# A nanobody against a staphylococcal JAB domain-containing protein

The surface covered by this nanobody consisted of a loop near the target's N-terminus, the end of a helix with the turn that follows it, and part of a neighboring β-strand. The target was a JAB domain-containing protein from Staphylococcus, possibly a single domain of it. All structures and binding effects described here were inferred by computation, and none was observed experimentally.

Target sequence: MKEINIVSLQMIKTDTLSYLKNRISNPEDAAEIMRSFIGNSDREHLILICMNSKNEPTHIQTLSIGSINQTVIHPREIFKTAILSNANSIMLGHNHPSGHHTFSRRYQNNSENKRD

Starting nanobody: QVQLVESGGGLVQAGGSLRLSCAASGSSLIPSQAGWYRQAPGKQRELVATITDSGSAQYADSVKGRFTISRDNAKNTVYLQMNSLKPEDTAVYYCRHYYPRGYGGRSYWGQGTQVTVSS

The two are predicted to dock like this:
């Protein structure tokens, strides 16, 4: 006889960030979110932004801190937040501390409901 | 350690004005976002207004055209000018500063100041 675990999942909100627009329509919109969230830092941050079907940002999370050029980002870490937030699409962003360079990378769903 | 102290609340008649102040101490850092929230008895805390370190501001629909958020970075102080006050504006008003992850990545909140608008 085996027992079946009954579980629930919960995403914990730790803080909030205000976004003065509704949608992310251009790279500058994403850069403003990144600047407000990271600011000036001497360490590299890899950031996930989850968006709904209206391209409105709903969740933001730090995926890694430190030298991410050498880091393999495991897809499951991205998918945990995207799935729990019911994201339609995601963006990956990365700051470059030495030059105040902040950039965003949009990472869209594959066709036919593939998200892995 | 950042501490936020709100002031300027009180009792005012409908149609009147109040100016709230939120002074930050314990750091000279400027938050990337600052804002005012309010909570009436038995209700959830709601966003009233926010301002970025570049000076861009946004308002809840219920206060647009009546309230103005502003900041004085030299005094490390954020203000809320509240005009044409209504009884439904009665609440405890809380100041919030968000410091970005490069500075610790957290919010700080004041203890709140009571605003009561009588009819």
């Amino acid at each position: 006889m085996k027992e079946i675990n009954i579980v629930s999942l919960q995403m914990i909100k730790t803080d909030t960030l205000s976004y003065l627009k509704n949608r992310i329509s251009n790279p500058e919109d994403a850069a403003e979110i990144m600047r407000s969230f990271i600011g000036n830092s001497d360490r590299e941050h890899l950031i996930l932004i989850c968006m709904n079907s209206k391209n409105e940002p709903t969740h933001i999370q730090t995926l890694s801190i430190g030298s991410i050029n050498q880091t393999v980002i495991h897809p499951r870490e991205i998918f945990k937040t995207a799935i729990l937030s019911n994201a339609n699409s995601i963006m990956l962003g990365h700051n470059h501390p030495s030059g105040h360079h902040t950039f965003s990378r949009r990472y869209q769903n594959n066709s036919e409901n593939k998200r892995d | 350690q950042v501490q936020l102290v709100e002031s300027g609340g009180g009792l005012v008649q409908a149609g009147g004005s109040l100016r709230l102040s939120c002074a930050a101490s314990g750091s000279s850092l400027i938050p990337s976002q600052a804002g005012w929230y309010r909570q009436a008895p038995g209700k959830q805390r709601e966003l009233v207004a926010t301002i970025t370190d570049s000076g861009s501001a946004q308002y809840a629909d219920s206060v647009k055209g009546r309230f103005t958020i502003s900041r004085d970075n030299a005094k490390n102080t954020v203000y809320l000018q509240m005009n044409s006050l209504k009884p439904e504006d009665t609440a405890v008003y809380y100041c919030r500063h968000y410091y970005p992850r490069g500075y610790g990545g957290r919010s700080y909140w004041g203890q709140g100041t009571q605003v009561t608008v009588s009819s």

Residues are numbered sequentially along each chain, without an antibody numbering scheme. Every substitution was in the binder, and each variant was built on, and compared with, the best design so far.

## The target's D15 loop and helix end

The first variant combined D53E in CDR2 with R96W in CDR3 and was a poorer predicted binder than the starting design. Binder D53 had formed a salt bridge with target R35, while binder R96 had formed one with target D15 and hydrogen bonded to target T16. The variant could not be placed reliably on the target, so its contacts were unknown. Glutamate keeps the negative charge, whereas tryptophan cannot form a salt bridge. R96W was therefore the likelier cause, although the two changes were not separated.

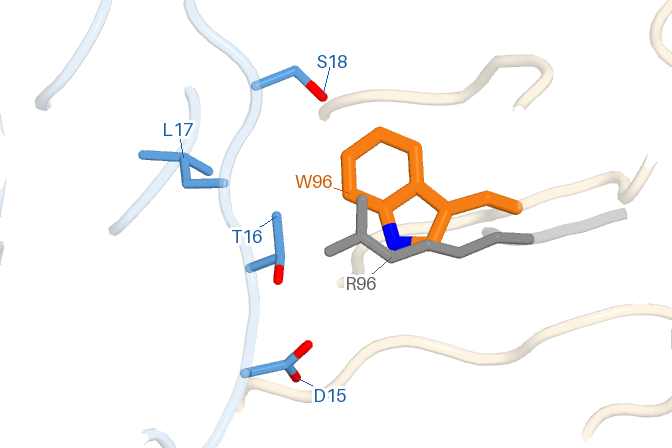
R96W is shown near target D15, T16, L17 and S18, with the old side chain in gray, the new one in orange and target residues in blue. Each close-up shows one of several predicted models, with close polar atoms joined by dashes; the description keeps to bonds found in a majority of the models.

The CDR1 pair S32G and Q33E underperformed in silico. Binder S32 had hydrogen bonded to the backbone of target S36. Binder Q33 had lain against target L17, S18 and S36, with a hydrogen bond to the S18 backbone. No dependable model of the complex emerged. Glycine removes the hydroxyl and loosens the loop, and glutamate replaces a hydrogen-bonding amide with a charge that is costly to bury, so either could have contributed.

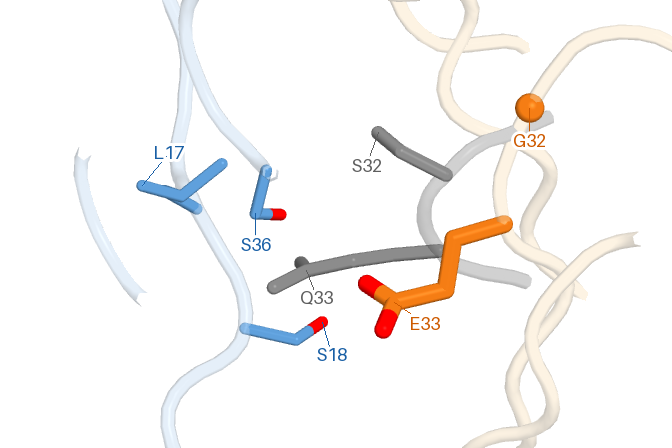
Q33E and S32G are shown with target L17, S18 and S36.

S107M, in CDR3, was predicted to impair binding. Binder S107 had hydrogen bonded to target D15 through both its backbone and its side chain, and with methionine the binding geometry became uncertain. A small hydroxyl probably suited this carboxylate better than a long, nonpolar side chain did.

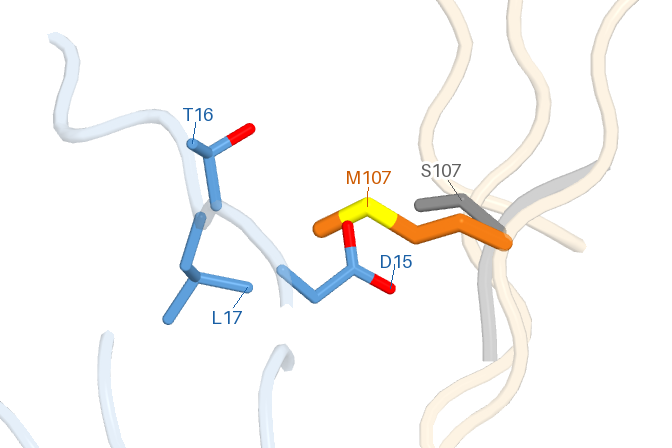
S107M is shown near target D15, T16 and L17, with the variant overlaid on the earlier design's pose.

Making R96A and P100Y together in CDR3 was computed to be unfavorable. Alanine could not reproduce the salt bridge from binder R96 to target D15. Tyrosine put a large ring where binder P100 had rested against target I38 and G39. The model gave no trustworthy arrangement from which to divide the blame, but both variants lacking R96 had now fared poorly.

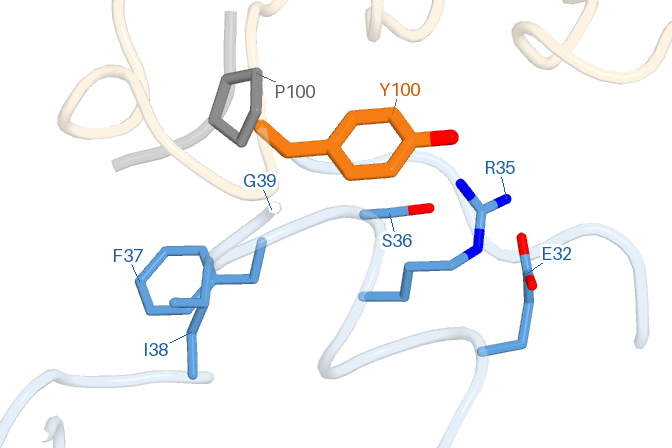
P100Y is shown near target R35, S36, F37, I38 and G39, with the variant superimposed on the earlier design's pose.

A variant with T50I in CDR2 and S107R in CDR3 was a poorer predicted binder. Binder T50 had touched target S18, and binder S107 had been hydrogen bonded to target D15. The new side chains could not be located with confidence. Arginine might seem a natural partner for aspartate, but it may have been too long for a spot that serine already reached. The loss of the threonine hydroxyl could also have mattered.

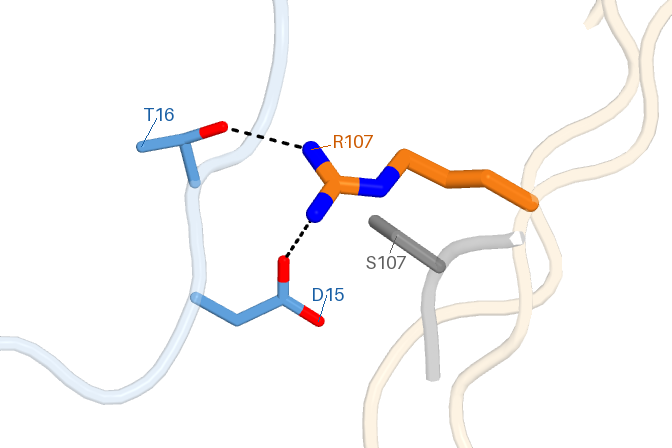
S107R is shown beside target D15 and T16.

The single CDR3 substitution Y98D was predicted to impair binding. The ring of binder Y98 had lain against target D15, L17 and F37, and without it the complex was not convincingly modelled. Aspartate probably left the leucine and phenylalanine uncovered while bringing a negative charge close to that of D15.

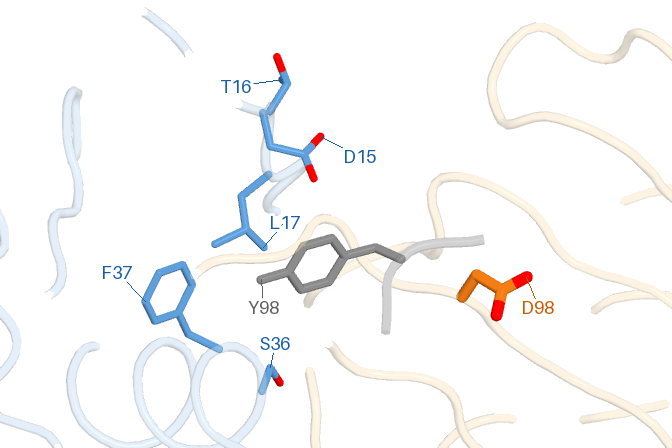
Y98D is shown among target D15, T16, L17, S36 and F37.

S107I underperformed in silico. Like methionine, isoleucine had no hydroxyl to offer target D15, and again no reliable binding geometry was found. Taken together, the variants at binder position 107 suggested a need for a side chain both small and polar. None of the substitutions up to this point was kept.

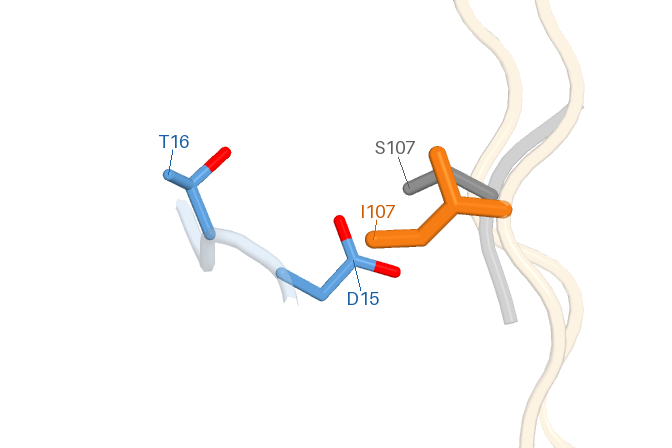
S107I is shown near target D15 and T16, with the variant laid over the earlier design's pose.

## The target's turn at G39 and the adjacent strands

D53S in CDR2, together with P100R in CDR3, was predicted to improve binding. Binder position 53 gave up its salt bridge with target R35, and the serine hydrogen bonded to the backbone and side chain of target N40. Where proline had touched target I38 and G39, binder R100 lay along target F37 and T62 and hydrogen bonded to H45 and T62. Arginine plausibly suited this site because its long stem can cover an aromatic ring while its tip reaches polar groups.

The whole pose also shifted. In the binder's framework, Y37 gained a hydrogen bond to target S18, and L47 met target S18 and L20. Binder S32, Q33 and T50 lost close contact with target S36, L17 and S18, respectively. Neither substitution could take sole credit, and both were carried forward in the new best design so far.

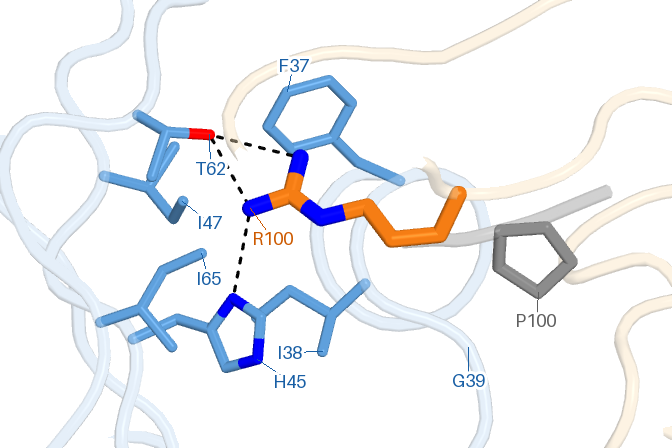
P100R is shown with target F37, I38, G39, H45 and T62.

Changing the same positions again, with S53I and R100I, was computed to be strongly unfavorable. Isoleucine side chains could not make the hydrogen bonds from binder S53 to target N40 or from binder R100 to target H45 and T62, and the nanobody no longer had a well-defined placement. At least one of these positions apparently needed polarity or could not fit a branched hydrocarbon.

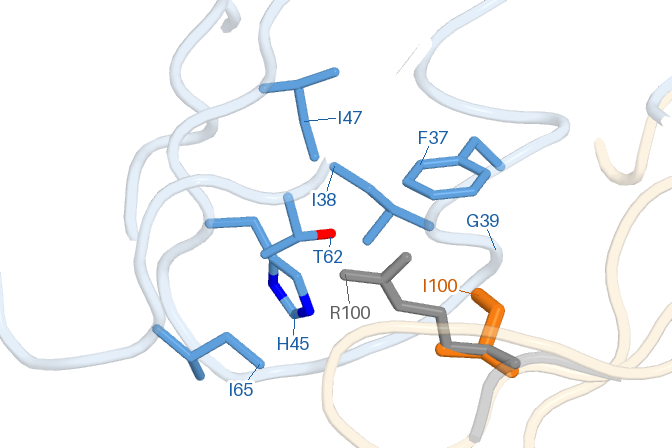
R100I is shown with target F37, I38, G39, H45 and T62.

S32T, in CDR1, gave a better predicted binder. Threonine kept the hydrogen bond to the backbone of target S36 and added contact with target I38 and G39. Its extra methyl group probably filled space beside the turn without sacrificing the hydroxyl. The gain came even though binder S53 lost its hydrogen bonds to target N40, which suggested that those were not essential. T32 joined the best design so far.

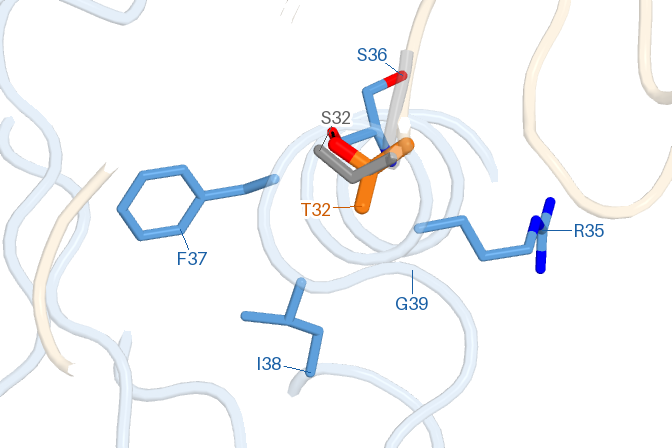
S32T is shown beside target S36, F37, I38 and G39.

## CDR2 and the cleft between target S18 and S36

A57T, in CDR2, left predicted binding essentially unchanged. Neither alanine nor threonine at this binder position made steady contact with the target. The neighboring binder S56 gained a hydrogen bond to target R35, with no evident benefit, and the substitution was not kept.

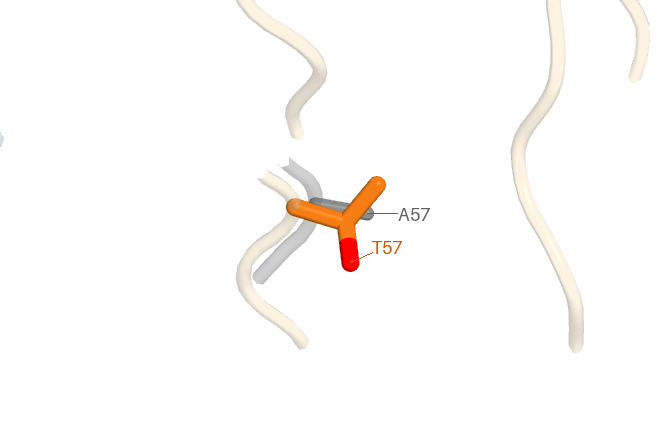
A57T is shown, with no target residue near enough to be drawn.

With Q33Y in CDR1 and Q58R in CDR2, the nanobody underperformed in silico by a wide margin. Binder Q33 had hydrogen bonded to target S36 and the backbone of target S18, whereas tyrosine merely rested against L17 and S36. Binder position 58 moved from target L20 to a salt bridge with target E32, but this placed the arginine near the like charge of target R35. Hydrogen bonds from binder T32, S56 and R96 to target S36, E32 and T16, respectively, were also lost. The new salt bridge apparently could not offset the repulsion and the disrupted polar network.

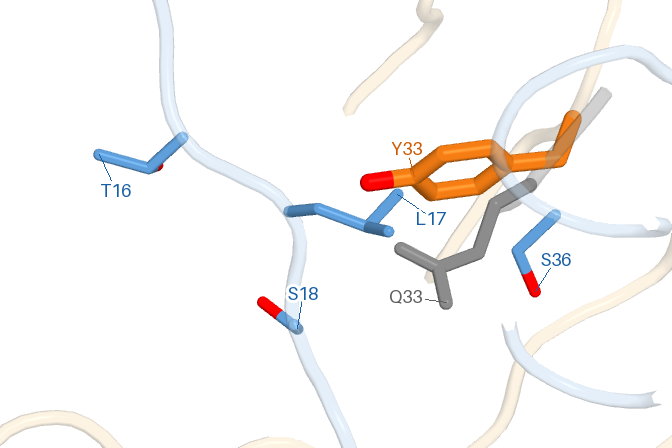
Q33Y is shown with target T16, L17, S18 and S36.

The CDR1 substitutions L29S and Q33R were predicted to impair binding severely. Binder L29 had made no lasting contact with the target, while binder Q33 had bridged target S18 and S36. The variant had no credible modelled position. Arginine may have been too long for that gap, although removing the leucine could also have altered the shape of CDR1.

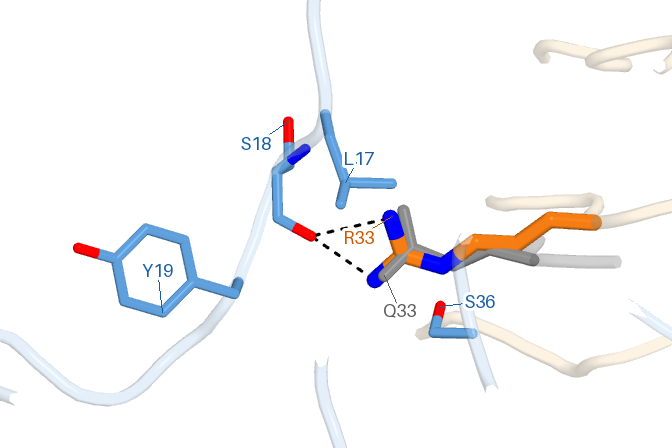
Q33R is shown with target L17, S18, Y19 and S36.

Pairing Q33S in CDR1 with Y59I in CDR2 produced a much poorer predicted binder. Binder S33 still touched target S36 and hydrogen bonded to its backbone, but it no longer reached target S18. Binder Y98 also lost contact with target L17. Binder position 59 only grazed target L20 before and after, which pointed toward the shortened side chain at 33 without proving it responsible. These Q33 variants were all set aside.

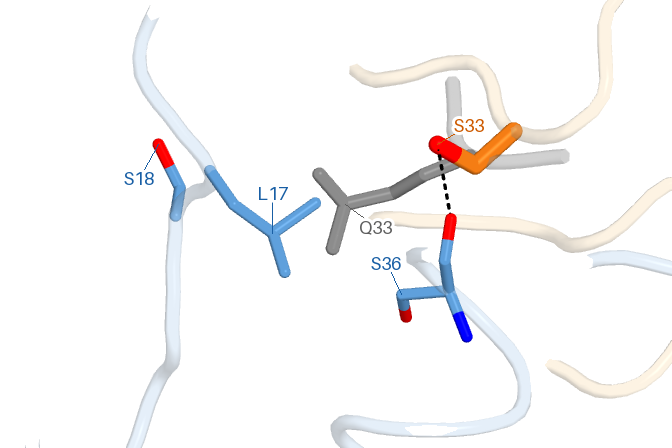
Q33S is shown with target L17, S18 and S36.

## CDR3 over target F37

A57T in CDR2, combined with Y98S in CDR3, was computed to be unfavorable. Binder position 57 again stayed clear of the target, and serine at 98 kept none of the tyrosine's contacts with target D15, L17 and F37. Nearby contacts rearranged: binder T32 lost its hydrogen bond to target S36, while binder S53 and R100 gained bonds to the backbones of target N40 and F37. Because A57T alone had been neutral, Y98S was the probable cause. As with Y98D, a small polar residue seemed unable to replace the ring.

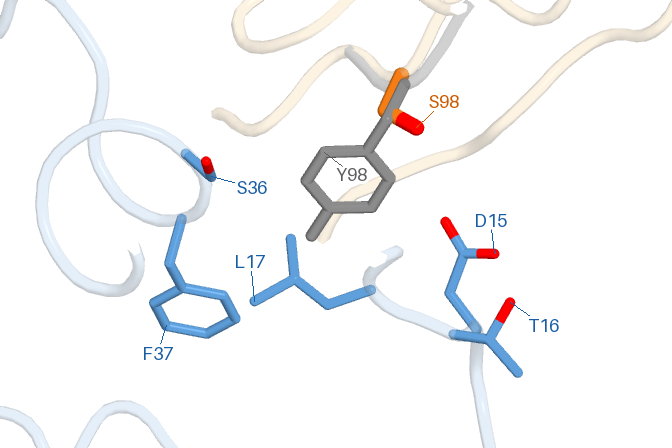
Y98S is shown among target D15, T16, L17, S36 and F37.

The adjacent CDR3 substitutions G104N and G105L outperformed the best design so far in silico. Binder position 104 had no steady target contact as either glycine or asparagine. Binder G105 had only brushed target D15, whereas leucine settled against target F37, a good chemical match for an aromatic ring.

Binder Y98 withdrew from its packing with target D15 and F37, and binder Q33 lay less closely against target S18. Meanwhile, binder Y37 and L47 gained contact with target S18 and Y19, and the backbone of binder S53 hydrogen bonded to target N40. The leucine offered the most direct explanation, but replacing either glycine might also have stiffened the loop. Both substitutions were kept.

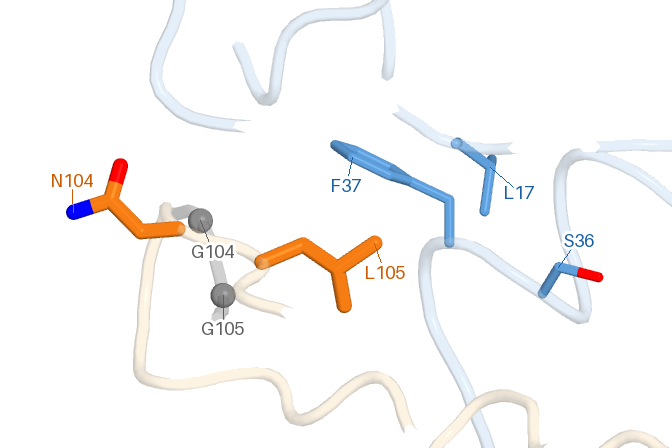
G105L and G104N are shown with target L17, S36 and F37.

## The interface as a whole

The best design overall carried S32T, D53S, P100R, G104N and G105L. It was a far better predicted binder than the starting nanobody, although its modelled interface was only moderately certain.

Final nanobody: QVQLVESGGGLVQAGGSLRLSCAASGSSLIPTQAGWYRQAPGKQRELVATITSSGSAQYADSVKGRFTISRDNAKNTVYLQMNSLKPEDTAVYYCRHYYRRGYNLRSYWGQGTQVTVSS

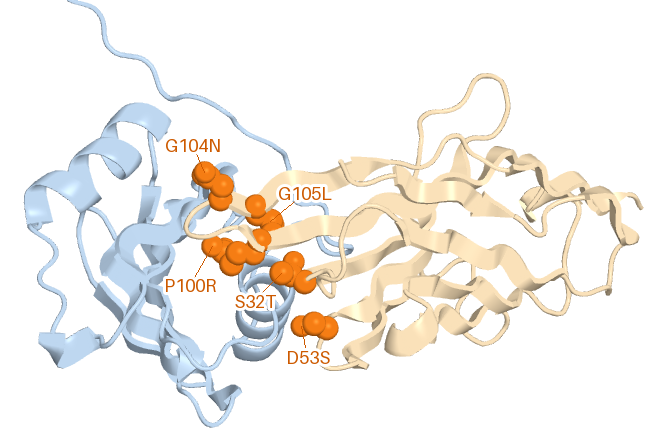
The whole final complex is shown with the target in pale blue, the binder in pale orange and the side chains that differ from the start as orange spheres.

Along the target's D15–L20 loop, the predictions favored mostly polar partners. Binder R96 supplied a positive charge for target D15, and binder S107 supplied a small hydroxyl. The large ring of binder Y98 covered target T16 and L17 and hydrogen bonded to the loop's backbone. Binder Q33 appeared to have the right length and polarity to link target S18 with S36, although it was never changed alone. Framework Y37 and L47 of the binder covered the stretch from target S18 to L20.

Around the helix end, the predictions favored added nonpolar contact that preserved hydrogen bonding. This meant threonine at binder 32 beside target S36, I38 and G39, leucine at 105 against target F37, and arginine at 100 reaching across F37 to T62. A small polar residue at binder 53 suited target N40, and the unchanged binder Y103 lay along target T62, S64 and I65.

The predictions argued against bulky side chains at binder 107, small or acidic ones at 98, and isoleucines at 53 and 100 together. With less certainty, since the changes came in pairs, they also disfavored replacing binder R96 or Q33, or placing a positive charge at binder 58 beside target R35.